# Changes to a minibinder against an Acinetobacter transcriptional regulator

The target was a transcriptional regulator from Acinetobacter.

Target sequence: MQNLKEINRAELAKRRKDIFESLKPEDQIKLRKFQATIRVQFCNQQAAAEAFDCSQGSISRYLSGEVPVPYNVARRLEELTNGAIKVDQILRD

Starting binder sequence: SLDEELKEEIVELLEEALEEGDYERMAEIIAEFLEKRGASPEVIAEALKELGLSDEEKRELGKAMFRLLAFREKGSDAFYNIIYKMFEQ

Folding the sequences together gives this model.
């Protein structure tokens, strides 16, 4: 009972690792670029969710790689970075 | 070792720029060591970790690195890898 919070964190970390390792190498690279860009542009996930007009849960699933980054989010990031990151560097096929 | 000597030089130069809040110069130092001095992304990431950057400083440096990339015809995967590793701890 006292370790439920720690077990949950460990379980989530393992799930994120498993998801990442299940991706094709090119999609792993795209996900890393997305993760880096979000960390640069926003101080937290709530700020990112507000910028993309989506739920914090959606941002979390994009960051874990469970759900592919949608086109509108990728295009918004290209605009925010003045083209330093491109839509095709983020979108999975 | 050569990697340790490179890291010490990188840390010294980055510390100097950081004290002045010159994130553009920090990004240029990183690019120079990647492109001209043979430093790996891993060595540069280690140097960055030794600086003990705050989250705000990491974001400012990341933005400066993006601005440097935006002036190039070709993005560098090494730059993205360094940014990713900087936040990874």
């Amino acid at each position: 009972m006292q370790n439920l919070k720690e077990i949950n964190r460990a379980e989530l970390a393992k799930r994120r690792k498993d998801i990442f390792e299940s991706l094709k190498p090119e999609d792993q690279i795209k996900l890393r670029k997305f993760q880096a860009t979000i960390r640069v542009q926003f101080c937290n996930q709530q700020a990112a969710a507000e910028a993309f007009d989506c739920s914090q849960g959606s941002i979390s699933r994009y960051l874990s790689g469970e759900v592919p980054v949608p086109y509108n989010v990728a295009r918004r990031l290209e605009e925010l970075t003045n083209g330093a990151i491109k839509v095709d560097q983020i979108l999975r096929d | 070792s050569l990697d340790e000597e490179l890291k010490e030089e990188i840390v010294e130069l980055l510390e100097e720029a950081l004290e002045e809040g010159d994130y553009e110069r920090m990004a240029e130092i990183i690019a120079e060591f990647l492109e001209k001095r043979g430093a790996s992304p891993e060595v540069i990431a280690e140097a960055l970790k030794e600086l003990g950057l705050s989250d705000e400083e990491k974001r400012e440096l990341g933005k400066a690195m993006f601005r440097l990339l935006a002036f190039r015809e070709k993005g560098s995967d090494a730059f993205y890898n360094i940014i990713y590793k900087m936040f990874e701890q």

Every structure and every effect on binding reported here came from computation, not from experiment.

## 1. Y80R

The Y80R variant was dropped, as it was predicted to bind far worse than the starting design, which remained the template. Binder Tyr80, in helix 5, had rested against target Lys33 and Ile85 and hydrogen-bonded to the backbone of target Ala84. With arginine, the complex could not be modelled reliably. A positive charge probably suited neither the nearby lysine nor the nonpolar isoleucine.

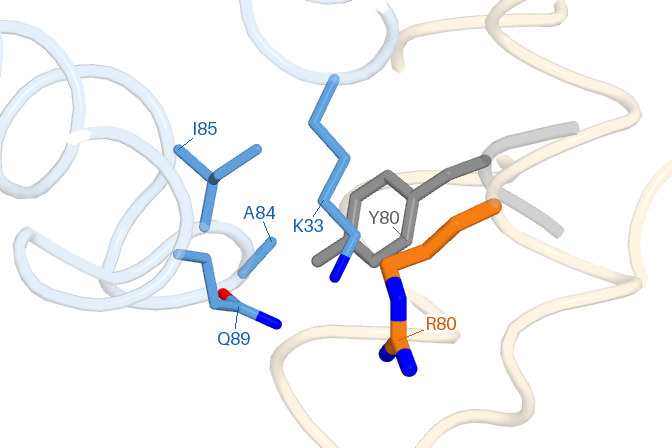
Y80R laid onto the template's pose, with the old side chain in gray, the new one in orange, and target Lys33, Ala84, Ile85 and Gln89 in blue. The close-ups each come from a single predicted structure, whose polar contacts are dashed; a bond that most other predictions lack is treated as absent in the text.

## 2. G62D

Variant G62D led to a large loss of predicted affinity. Binder Gly62, in helix 4, had only grazed target Val40, and the candidate yielded no dependable binding pose. Aspartate likely brought both bulk and charge to a tight spot beside a nonpolar side chain.

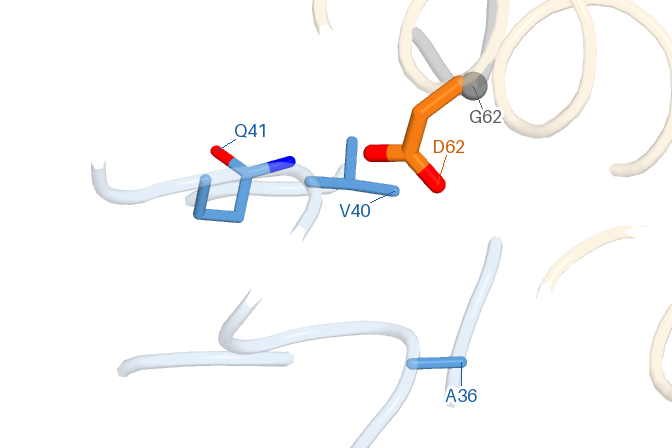
G62D laid onto the template's pose, near target Ala36, Val40 and Gln41.

## 3. A70V

With A70V, predicted binding went up, and the candidate became the template. Binder position 70, in helix 4, lay against target Ala84 both before and after the change. Valine's two extra methyl groups may have filled out this small hydrophobic contact more completely.

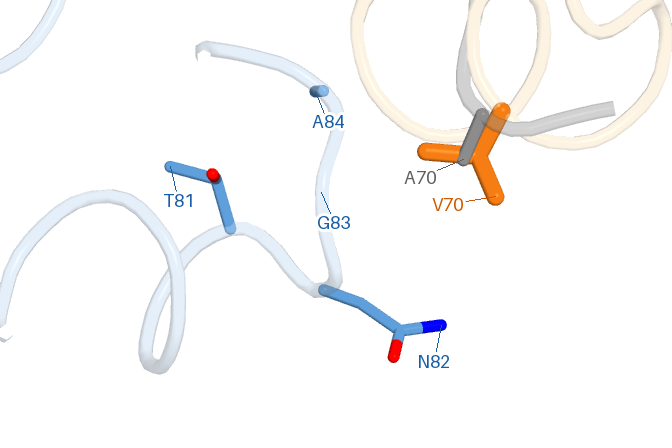
A70V beside target Thr81, Asn82, Gly83 and Ala84.

## 4. I30V

Against the template, I30V was about equivalent in predicted binding and was not carried forward. Binder position 30 lay in helix 2, where neither isoleucine nor valine made lasting contact with the target. Trimming one carbon away from the interface seemed to matter little.

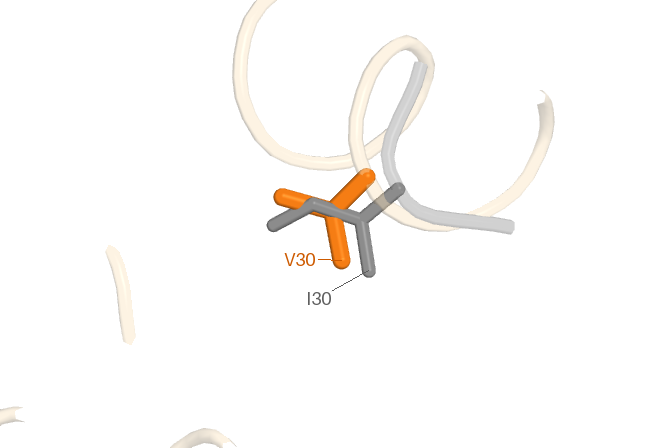
I30V, with no target residue near enough to be drawn.

## 5. Y80F

Taken on its own, Y80F appeared to favor binding in the model, and it joined A70V in the template. Binder Phe80 kept the ring contacts with target Lys33 and Ile85 but, lacking a hydroxyl, gave up the hydrogen bond to the backbone of target Ala84. A polar group must shed water to enter an interface, and this bond may not have repaid that cost.

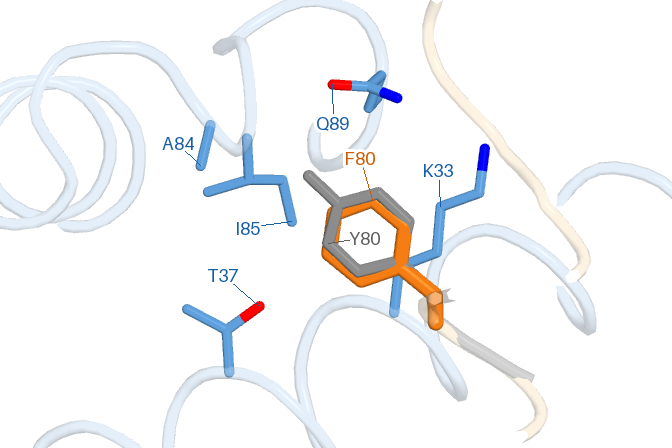
Y80F among target Lys33, Thr37, Ala84, Ile85 and Gln89.

## 6. G75Q/N81I

Following G75Q/N81I, the complex showed improved predicted binding, and both changes entered the template. Neither binder position had touched the target consistently before. Now Gln75, in the loop between helices 4 and 5, reached target Gln89, and Ile81, in helix 5, lay against target Arg32. The added contacts plausibly outweighed the one lost between binder Phe87 and target Val40, though neither change could be credited separately.

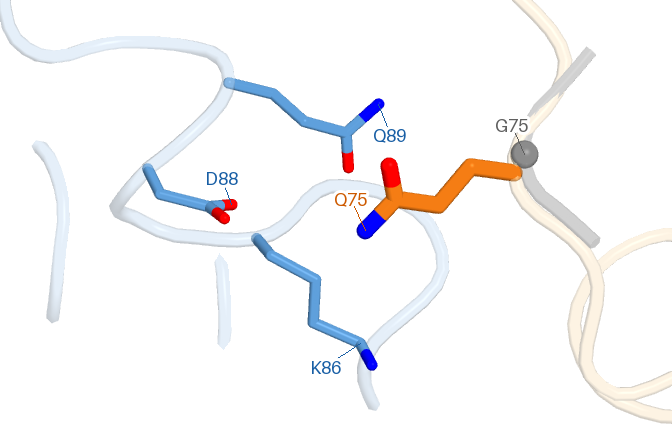
G75Q near target Lys86, Asp88 and Gln89.

## 7. G62I/K63W

The G62I/K63W variant was discarded, with far worse binding predicted. In binder helix 4, Lys63 had leaned on target Val40 while Gly62 just brushed it. No trustworthy pose emerged once both were enlarged. Crowding around Val40 was a likely cause, but either change could have been responsible.

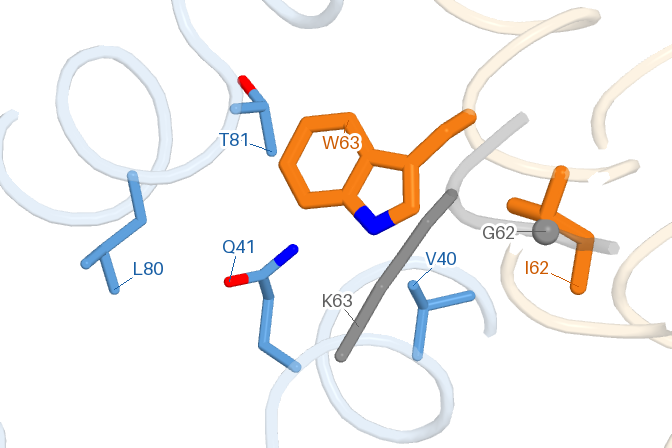
G62I/K63W with target Val40, Gln41, Leu80 and Thr81.

## 8. F87Q

Variant F87Q gave a loss of predicted affinity. Binder Phe87, in helix 5, had lain against target Arg39. Glutamine kept that contact, added one with target Ala36 and formed hydrogen bonds with both. Elsewhere, binder Leu69, Glu73 and Ser76 gained partners, including a salt bridge from Glu73 to target Lys86, while binder Gln75, Ile81 and Ile83 lost packing contacts. The new polar bonds apparently did not make up for the ring and the lost packing.

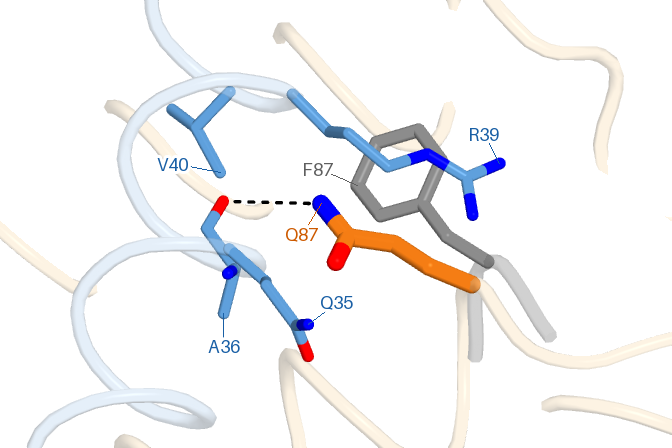
F87Q beside target Gln35, Ala36, Arg39 and Val40.

## 9. F66P/Y84L

With F66P/Y84L, predicted binding went down sharply. Binder Phe66, in helix 4, had nestled among target Thr37, Val40, Thr81 and Ala84, whereas proline only skimmed target Ala84 and Ile85. Binder Leu84 kept tyrosine's contacts with target Arg32 and Gln35 and added Ala36, but lost a hydrogen bond to Arg32.

Binder Arg59 also left target Cys43 and approached the like-charged Arg39, while binder Asp77 switched its salt bridge from target Lys33 to Arg32. Proline tends to distort helices and was the likelier culprit, although the pairing left this unproven.

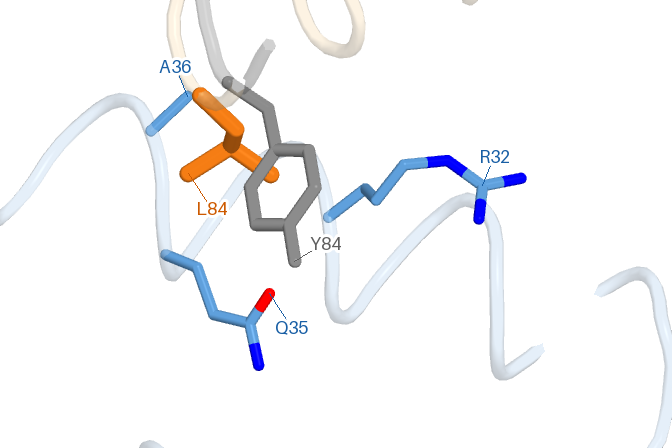
Y84L against target Arg32, Gln35 and Ala36.

## 10. Q75I/F80Y

Compared with the template, Q75I/F80Y was predicted to be much weaker. Binder Ile75 lost glutamine's contact with target Gln89, and binder Tyr80 restored the hydrogen bond to the backbone of target Ala84. Binder Ile81 left target Arg32, while binder Phe87 regained target Val40. The result agreed with the preference for phenylalanine in candidate 5, but each change's share of the loss was unknown.

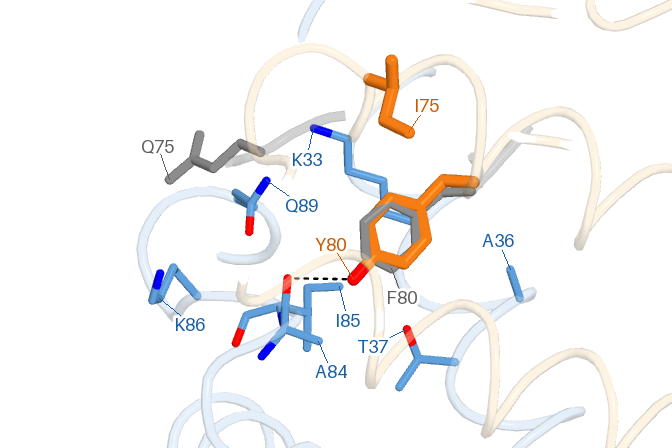
Q75I/F80Y with target Lys33, Ala84, Ile85, Lys86 and Gln89 among the residues drawn.

## 11. I83G

By itself, I83G appeared to disfavor modelled binding strongly. In the template, binder Ile83 in helix 5 covered target Ala36 and Val40, whereas glycine scarcely reached Ala36. Binder Gln75 and Ile81 lost their contacts too. Removing the side chain probably left a gap over this hydrophobic patch, and glycine may also have loosened the helix.

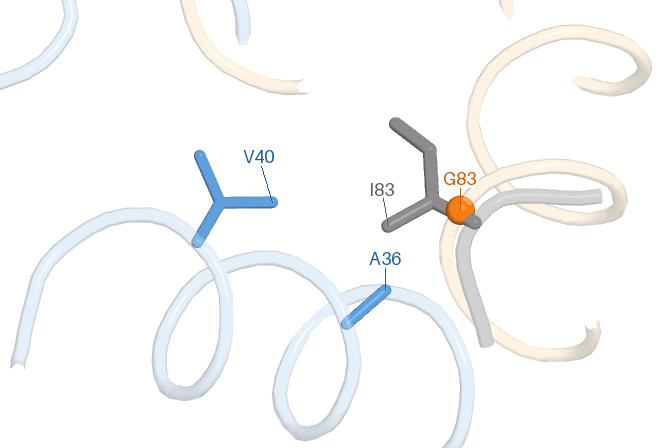
I83G opposite target Ala36 and Val40.

## 12. F80W

Following F80W, the complex showed impaired predicted binding. Binder Trp80 kept target Lys33 and Ile85 as partners and also reached Ala36. Binder Gln75 gained a hydrogen bond to the backbone of target Ala84 and binder Phe87 met target Val40, but binder Ile81 came off target Arg32. These contacts did not readily explain the decline, though the larger ring may have fitted less comfortably.

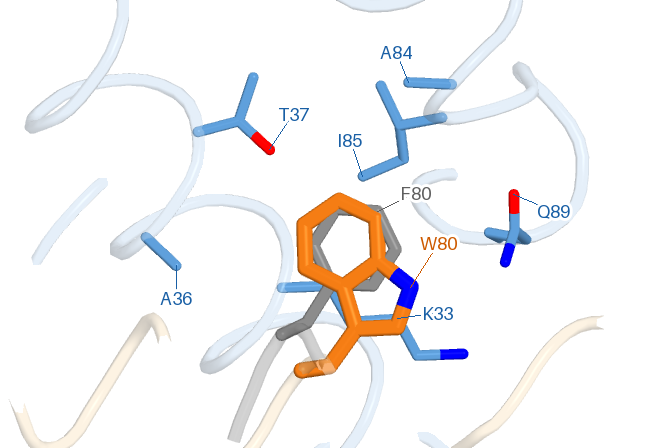
F80W among target Lys33, Ala36, Thr37, Ala84, Ile85 and Gln89.

## 13. L69F

The L69F variant was set aside, since it was predicted to bind worse. Binder Leu69, in helix 4, had made only glancing contact with target Ala84, and phenylalanine settled against it. Binder Phe87 regained target Val40, but binder Gln75 and Ile81 parted from target Gln89 and Arg32. The local gain may have come at the expense of the fit elsewhere.

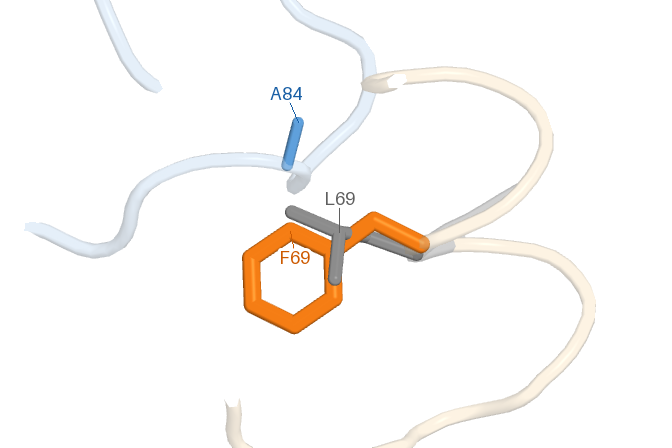
L69F next to target Ala84.

## 14. G62F

Variant G62F brought a large loss of predicted affinity. The new ring pressed on target Val40, but binder Arg59 lost its own contact there, and binder Val70 and Gln75 left target Ala84 and Gln89. Binder Leu69 and Ser76 took up those two partners, suggesting that the ring had shifted the binder. Together with candidates 2 and 7, this pointed to a lack of room at binder position 62.

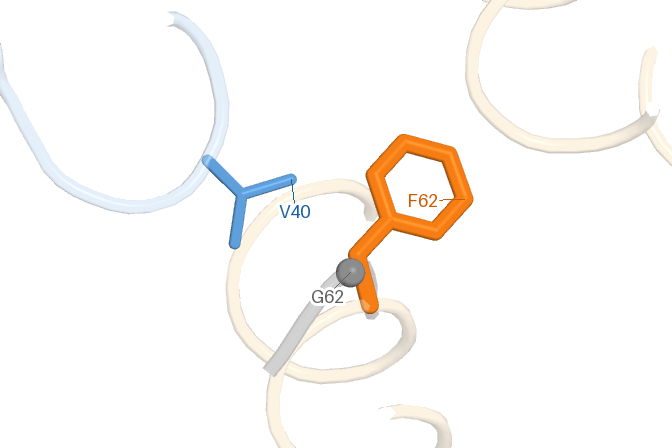
G62F facing target Val40.

## 15. R59Y

With R59Y, predicted binding fell steeply. Binder Arg59, in helix 4, had stretched across target Val40 and Cys43. Tyrosine instead lay against target Arg39 and hydrogen-bonded to it. Binder Leu69 gained target Ala84, and binder Gln75 lost target Gln89. Arginine's long, flexible chain seemed to cover a surface that the rigid ring did not.

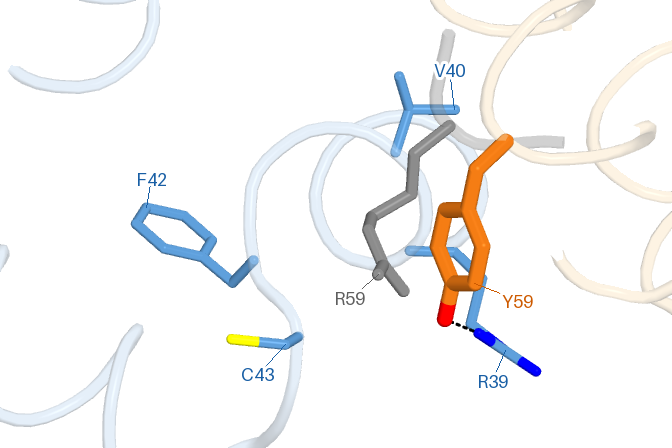
R59Y near target Arg39, Val40, Phe42 and Cys43.

## 16. F66Y

Relative to the template, F66Y was weaker in predicted binding. Binder Tyr66 retained the contacts with target Thr37, Val40, Thr81 and Ala84 and added hydrogen bonds to Thr37, including its backbone. Binder Gln75 lost target Gln89. As at binder position 80, burying a hydroxyl may have cost more than its bonds returned.

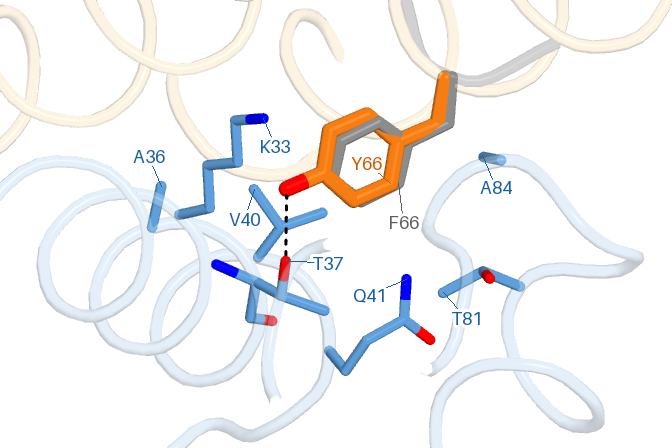
F66Y with target Thr37, Val40, Thr81, Ala84 and their neighbors.

## 17. K63T/F87A

Taken as a pair, K63T/F87A appeared to disfavor computed binding heavily. Binder Thr63 hardly reached target Val40, on which lysine had rested. Binder Ala87 still met target Arg39 and hydrogen-bonded to it through its own backbone, but offered only a methyl group in place of a ring. Both changes probably reduced the buried surface, and their effects could not be separated.

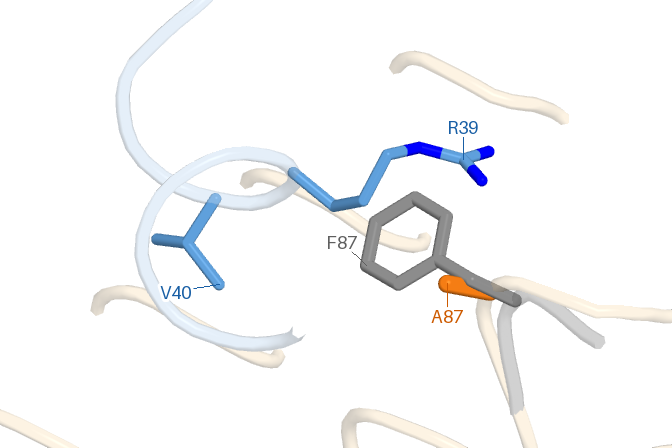
F87A beside target Arg39 and Val40.

## 18. F66V

Following F66V, the complex showed severely impaired predicted binding. Binder Val66 touched target Thr81 but no longer Thr37, Val40 or Ala84. Binder Arg59 also lost target Val40, and target Gln89 traded its contact with binder Gln75 for a hydrogen bond to Ser76. Valine was hydrophobic but apparently too short to span this site.

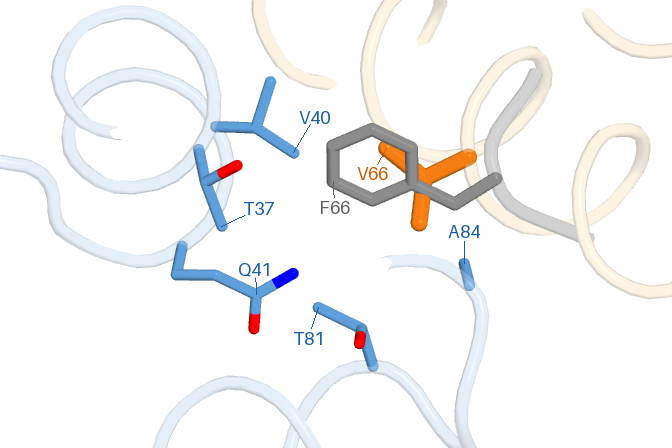
F66V among target Thr37, Val40, Gln41, Thr81 and Ala84.

## 19. I83W

The I83W variant was rejected, as it was expected to bind far worse. Binder Trp83 still covered target Ala36 and Val40, but binder Gln75, Ile81 and Tyr84 lost their contacts with target Gln89, Arg32 and Gln35, respectively. The bulky ring may have wedged helix 5 away from the target. Alongside I83G, this suggested a site suited to a medium-sized side chain.

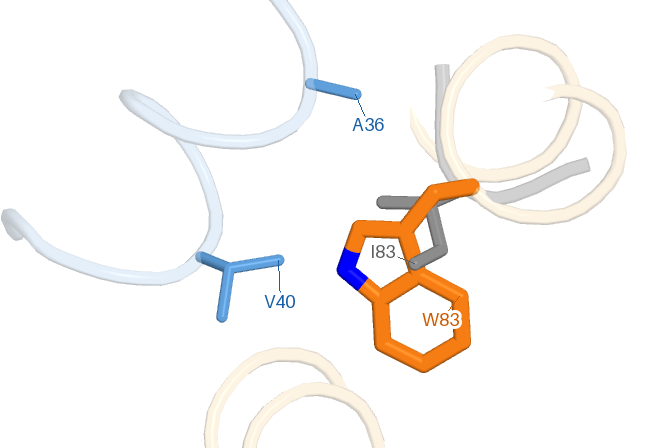
I83W opposite target Ala36 and Val40.

## The final design

The best design was candidate 6, carrying A70V/G75Q/Y80F/N81I. It was predicted to bind far better than the start, and its interface was modelled with confidence.

Final binder sequence: SLDEELKEEIVELLEEALEEGDYERMAEIIAEFLEKRGASPEVIAEALKELGLSDEEKRELGKAMFRLLVFREKQSDAFFIIIYKMFEQ

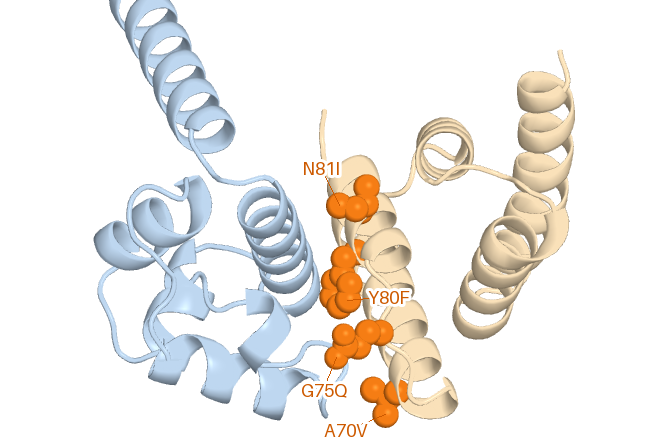
The whole final complex, with the target in pale blue, the binder in pale orange and the side chains that differ from the start as orange spheres.

## What the target wanted from a binder

The predictions favored closely fitted, largely nonpolar packing from binder helices 4 and 5. In helix 4, that meant phenylalanine at 66 to span target Thr37, Val40, Thr81 and Ala84, and valine at 70 against target Ala84. It also meant glycine at 62 and the long chains of Arg59 and Lys63 around target Val40, although Lys63 was never changed alone.

In helix 5, they favored phenylalanine at 80 against target Lys33 and Ile85, isoleucine at 83 over target Ala36 and Val40, and phenylalanine at 87 on target Arg39. Binder Gln75 and Ile81, favored as a pair, extended the interface to target Gln89 and Arg32. Binder Asp77 formed a salt bridge with target Lys33, and binder Tyr84 engaged target Arg32 and Gln35, but neither was tested in isolation.

The predictions disfavored added bulk at binder positions 62, 69, 80 and 83, smaller side chains at 66 and 83, arginine at 80, and tyrosine at 59. Candidates that gained hydrogen bonds at 59, 66, 80 or 87 all had weaker predicted binding, so matching this target's shape appeared to count for more than adding polar bonds.